# Substitutions in a nanobody designed against an AlpA family protein

The target was an AlpA family phage regulatory protein from Acinetobacter.

Target sequence: MRRDRMLIKIKDVCRILKTSRNTIYNLQQRDPTFPKPIKFGDKKQARIFYRENEIKNWVLNLNPSNSDLEGEK

Starting nanobody, numbered sequentially along the chain: EVQLVESGGGVVQPGGSLRLSCAASGFTFSSYWMYWYRQAAGIERELIAAILPSSFAAYVDSVKGRFTISRDNSENTMYLQMNSLRAEDTGLYYCARGPVRFSGGYARFVDKSSWGQGTLVTVSS

Folding the sequences together gives this model.
């Protein structure tokens, strides 16, 4: 099977994006294009993972709003 | 001032390889998302690969498995290793600076003012 099925932990996504778990949570709620998490286990202690290839695709598919980020330095 | 200088282009036959370099100056290179774009004649520039400060890399389908993006933060340089080159890979290759920080799901920033001359890759028999 050639499809990338690697799962990464939410802490790895935080390291990849250099951001916090809270920001990842906000992305999950606000951005319908952000990859959906995969939960193993049902209860309050479920481990949360992401498919690495979905994170890669999301990184590539971020549409820059052109050069209008002047408010961000 | 922000400067990005592409190099390493040349003429190569189909199936050949080239390694492109992007030398960066005027900003804290290690903090930025960086991209490779290419432009064939009569076509708009297209994103082909991205690399994050963490060295996490992503590729469009047309180059996946053939191209490898990398960065050396200590030398302020990004690279594109291109293998198994095809005629349709012919074009000008540009590096671009992306955002310094990701916050809250907004789109990435591409600094169009820092486009360089590009480096020409020609794949021909």

All structures and binding effects described here, however plausible, were computed rather than measured.

## Trp33 to Asn

The first variant changed the binder's Trp33, a CDR1 residue that rested against target Leu17, Val59 and Leu62, to Asn. In the prediction, this looked like a step backward. No reliable bound arrangement emerged, probably because a small polar amide could not cover the hydrophobic patch as the indole ring had.

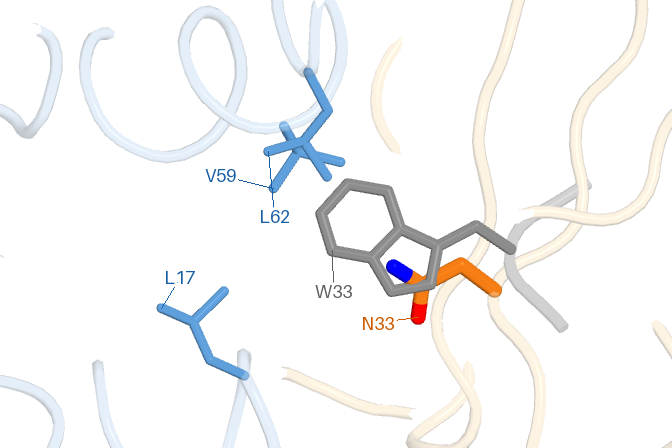
Trp33 to Asn beside target Leu17, Val59 and Leu62, with the old side chain gray, the new one orange and target residues blue. Each close-up shows one of several predicted models, with close polar atoms joined by dashes; the description keeps to bonds found in a majority of the models.

## Leu52 to Gly and Gly104 to Asp

Leu52 in CDR2 touched target Ile16, Leu17 and Val59, while Gly104 in CDR3 only grazed target Thr23. Changing them to Gly and Asp made for a worse predicted binder. Its placement was uncertain. Losing leucine's hydrophobic contacts was a likely cause, although the new charge may have contributed.

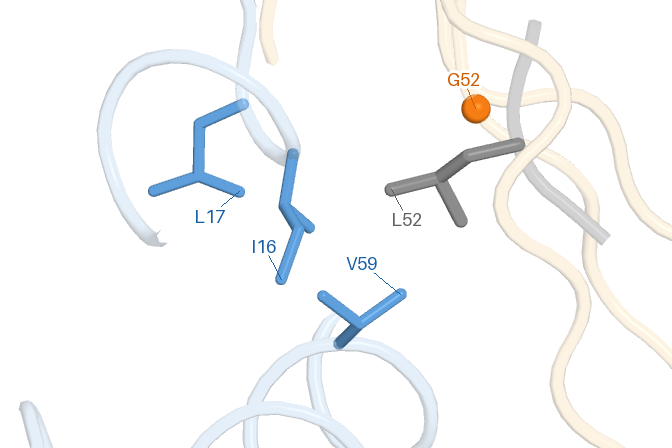
Leu52 to Gly beside target Ile16, Leu17 and Val59.

## Ala58 to Asp

Ala58 in CDR2 lay against Lys56 and Leu60 on a target helix. Asp here was predicted to make the nanobody bind far worse. The complex could not be modelled with confidence. Despite the nearby lysine, a carboxylate was presumably costly to bury where a methyl group had fitted.

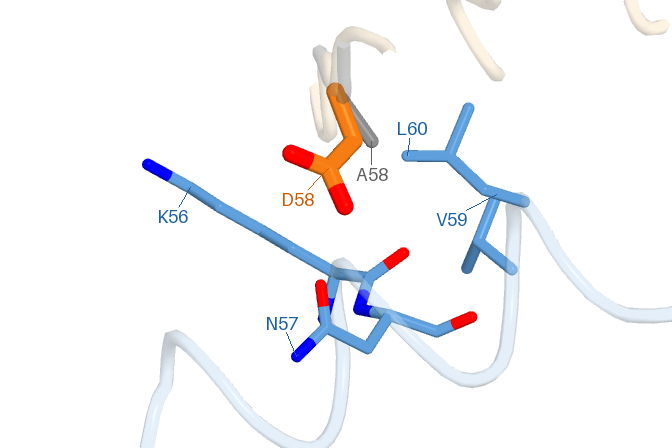
Ala58 to Asp, laid onto the earlier design's pose, near target Lys56, Asn57, Val59 and Leu60.

## Leu52 to Asn and Phe56 to Ser

This variant made two CDR2 residues polar. Leu52 met target Ile16, Leu17 and Val59, and Phe56 met target Ile16, Glu52, Ile55 and Lys56. Computationally, it bound far less favorably than the starting design, still the best design so far. It had no dependable pose, suggesting that CDR2 needed its nonpolar surface, though the two effects could not be separated.

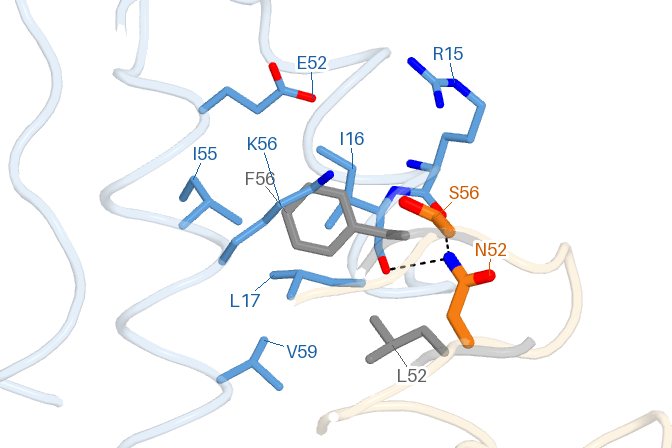
Leu52 to Asn and Phe56 to Ser among target residues including Ile16, Leu17, Ile55 and Val59.

## Gly98 to Leu

Gly98 in CDR3 had no consistent contact with the target. With Leu in its place, predicted binding went up sharply, and this became the best design so far.

Leu98 reached target Pro64, and the pose shifted. Binder Phe102 gained contact with target Thr23, while binder Tyr106 settled against target Arg30 and hydrogen-bonded to its backbone. The benefit likely combined filling empty space next to the proline ring with reseating CDR3.

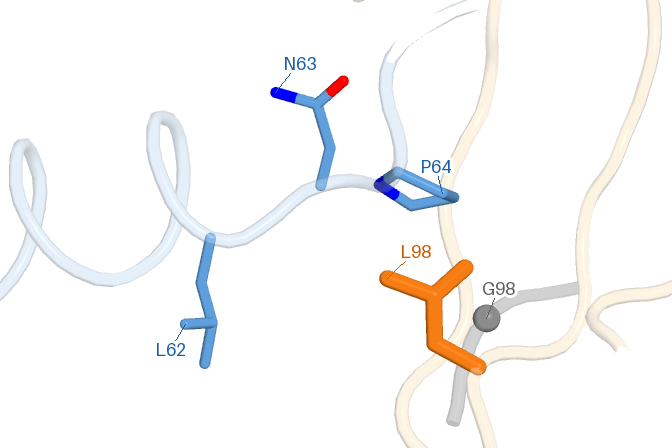
Gly98 to Leu beside target Leu62, Asn63 and Pro64.

## Tyr35 to Leu and Ala58 to Trp

Tyr35 in CDR1 hydrogen-bonded to the backbone of target Val59 and touched Asn63, while binder Ala58 faced target Lys56 and Leu60. The variant with Leu and Trp at these positions looked like a large step backward in the prediction. No trustworthy pose was found. The missing hydroxyl, crowding by the bulky indole, or both could have been responsible.

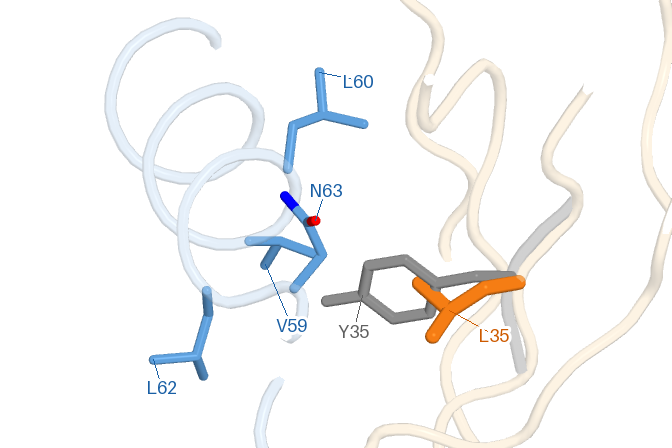
Tyr35 to Leu, laid onto the earlier design's pose, near target Val59, Leu60, Leu62 and Asn63.

## Ser31 to Asp and Phe109 to Ile

Ser31 in CDR1 made no lasting target contact, and Phe109 in CDR3 leaned on target Asn63 and Pro64. Substituting Asp and Ile made for a better predicted binder, and both were carried forward with Leu98.

Asp31 also lacked a steady partner, while Ile109 met target Leu62. Binder Tyr35 gained contact with target Pro64, and framework Tyr37 formed hydrogen bonds with target Ser65. Meanwhile, binder Leu52, Phe102 and Trp115 lost touch with target Leu17, Trp58 and Gly71, respectively. This mixed exchange did not clearly explain the gain, and neither substitution could be credited alone.

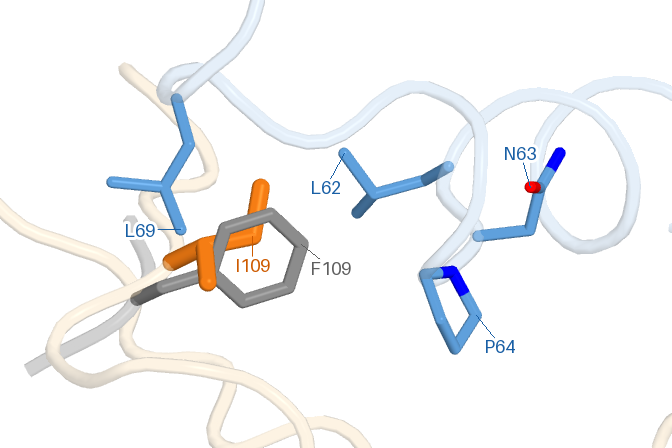
Phe109 to Ile beside target Leu62, Asn63, Pro64 and Leu69.

## Ser103 to Asp and Lys112 to Pro

Both substitutions fell in CDR3, where Ser103 had no regular target partner and Lys112 touched target Leu69. Together they were predicted to weaken binding and were not kept.

Neither new residue engaged the target steadily. Binder Tyr37 lost its hydrogen bonds to target Ser65, although binder Leu52 regained target Leu17. Proline may have hurt by removing lysine's contact and constraining the loop, but an effect of the aspartate was also possible.

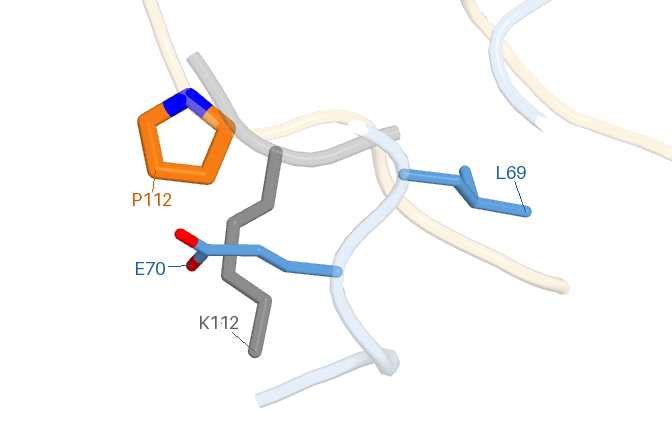
Lys112 to Pro beside target Leu69 and Glu70.

## Tyr106 to Gln

Tyr106 in CDR3 lay against target Arg30 and Asp31 and hydrogen-bonded to the Arg30 backbone. Computationally, the Gln variant bound comparably to the best design so far, which retained Tyr. Gln106 kept only the Asp31 contact, and binder Tyr35 picked up target Leu62. The interaction with Arg30 therefore seemed dispensable.

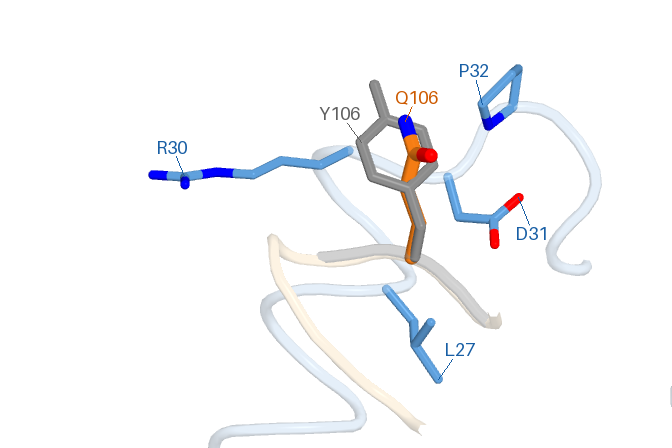
Tyr106 to Gln beside target Leu27, Arg30, Asp31 and Pro32.

## Leu52 to Phe and Val100 to Trp

Binder Leu52 now touched target Ile16 and Val59, and Val100 in CDR3 touched target Leu62. When they were enlarged to Phe and Trp, predicted binding dropped steeply. The nanobody had no well-defined placement. Either aromatic side chain might have overfilled a space suited to a smaller aliphatic one.

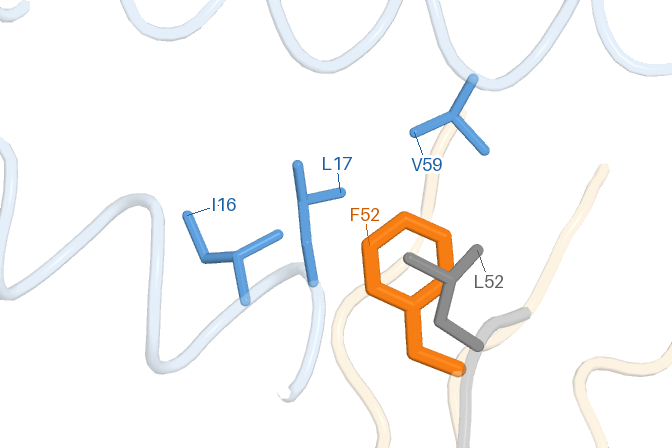
Leu52 to Phe, from the paired substitution, beside target Ile16, Leu17 and Val59.

## Leu52 to Phe alone

This variant changed only binder Leu52, next to target Ile16 and Val59, to Phe. It looked like a major setback for predicted binding. Again no reliable pose emerged, so Phe52 was enough to do the damage without Trp100. Hydrophobicity alone was apparently insufficient here: a rigid, flat ring probably could not fit where the branched leucine did.

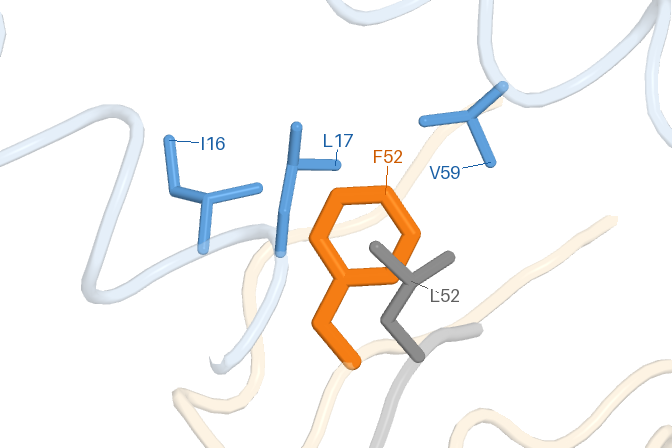
Leu52 to Phe alone, with target Ile16, Leu17 and Val59.

## Tyr35 to Gln

At this stage binder Tyr35 hydrogen-bonded to the target backbone at Val59 and Leu62 and touched Asn63 and Pro64. Gln made for an essentially unchanged binder in the prediction, so Tyr stayed.

Gln35 preserved the bond to the Leu62 backbone. Binder Tyr37 lost its hydrogen bonds to target Asn63 and Ser65, while binder Leu52 and Ile109 gained target Leu17 and Asn63, respectively. The amide plausibly stood in for the tyrosine hydroxyl as a hydrogen-bond donor.

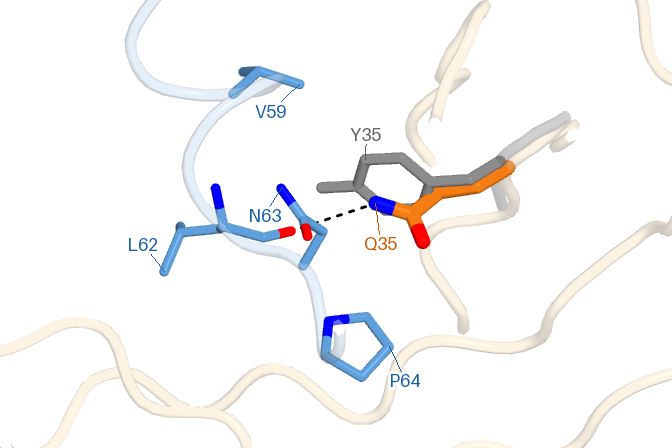
Tyr35 to Gln beside target Val59, Leu62, Asn63 and Pro64.

## Phe56 to Ile

Binder Phe56 spanned target Ile16 and the helix bearing Glu52, Ile55 and Lys56. Ile was predicted to make the nanobody bind far worse. Only the Ile16 contact survived at this position, although binder Phe102 regained target Trp58. Isoleucine, though hydrophobic, seemingly lacked the reach to bridge the two parts of the target.

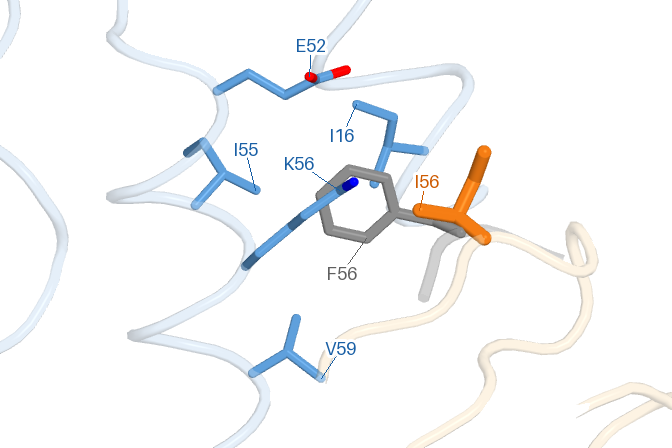
Phe56 to Ile among target Ile16, Glu52, Ile55, Lys56 and Val59.

## Tyr35 to Leu alone

Here Leu replaced binder Tyr35, which bonded to the target backbone at Val59 and Leu62 and lay against Asn63 and Pro64. Computationally, this variant bound far less favorably than the best design so far. Its pose was unresolved. Since Gln had been tolerated, the likely problem was leucine's inability to hydrogen-bond through its side chain, more than the loss of the ring.

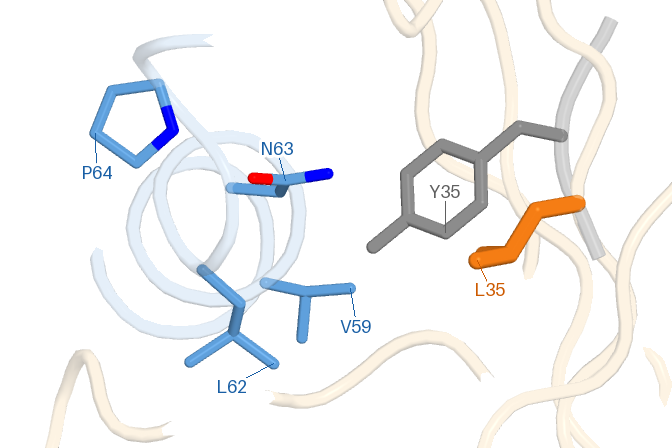
Tyr35 to Leu beside target Val59, Leu62, Asn63 and Pro64.

## Pro99 to Gly and Phe102 to Leu

In CDR3, Pro99 had no persistent target contact, while Phe102 touched target Leu17, Thr19, Thr23 and Leu27. With Gly and Leu substituted, predicted binding went up, and both joined the best design so far.

Gly99 likewise found no steady partner, and Leu102 kept just target Leu17 and Leu27. Binder Lys112 gained hydrogen bonds to the target backbone at Pro64 and Ser67, while binder Trp115 lost target Pro64. A more flexible loop with a smaller side chain may have settled better, but the substitutions were not tested separately.

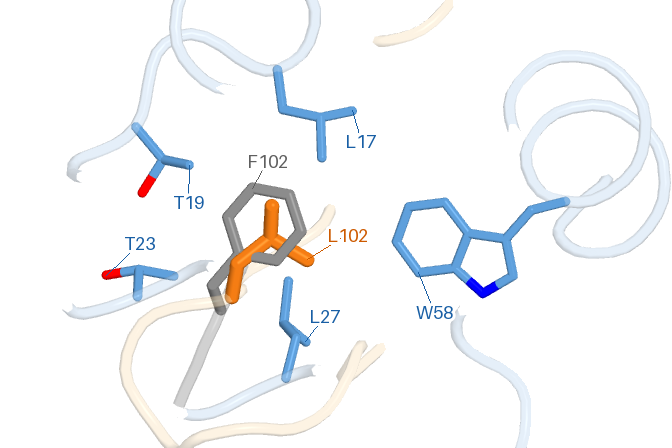
Phe102 to Leu among target Leu17, Thr19, Thr23, Leu27 and Trp58.

## Tyr35 to Val and Ser54 to Tyr

Binder Tyr35 hydrogen-bonded to the target's Val59 backbone and touched Asn63 and Pro64. Ser54 in CDR2 bonded to the target's Ile16 backbone and touched Ile16 and Lys18. Changing them to Val and Tyr looked like a large step backward in the prediction.

The pose shifted, Val35 had no stable contact, and Tyr54 only brushed target Arg15. Binder Trp33 lost target Trp58, and binder Tyr37 lost target Asn63. Both substitutions removed bonds to the target backbone, a plausible cause, though their shares were unknown.

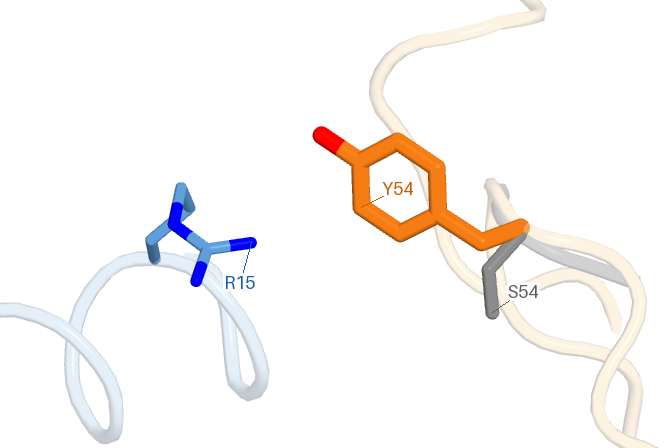
Ser54 to Tyr near target Arg15, with the old binder laid onto the new pose.

## The resulting design

The best design overall carried Ser31 to Asp, Gly98 to Leu, Pro99 to Gly, Phe102 to Leu and Phe109 to Ile. It was predicted to bind far better than the start, with a confidently modelled interface.

Final sequence: EVQLVESGGGVVQPGGSLRLSCAASGFTFSDYWMYWYRQAAGIERELIAAILPSSFAAYVDSVKGRFTISRDNSENTMYLQMNSLRAEDTGLYYCARLGVRLSGGYARIVDKSSWGQGTLVTVSS

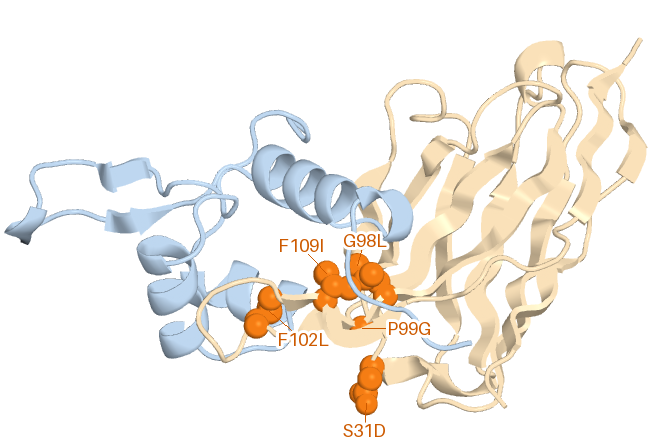
The whole final complex, with the target pale blue, the binder pale orange and side chains that differ from the start as orange spheres.

## What the predictions favored

The predictions favored a closely fitted hydrophobic face over target Ile16, Leu17 and the helix from Ile55 to Leu62. On the binder, this meant a large ring at Trp33, a medium aliphatic chain at Leu52, aromatic reach at Phe56 and a small nonpolar residue at Ala58. They also favored hydrogen bonds to the target backbone, from Tyr or Gln at position 35 and possibly from Ser54.

In CDR3, Leu98 against target Pro64 gave the clearest predicted gain. Gly99 with Leu102, and Ile109 with CDR1's Asp31, were supported only as pairs, while position 106 accepted Tyr or Gln.

The predictions argued against Asn at 33, Leu at 35, Phe at 52, Ile at 56 and Asp at 58. Paired substitutions also cast doubt on Val at 35, Gly or Asn at 52, Ser at 56, bulky rings at 54 or 58, and Pro at 112. Nonpolar side chains appeared to help only where their shape fitted and they displaced no needed hydrogen bond.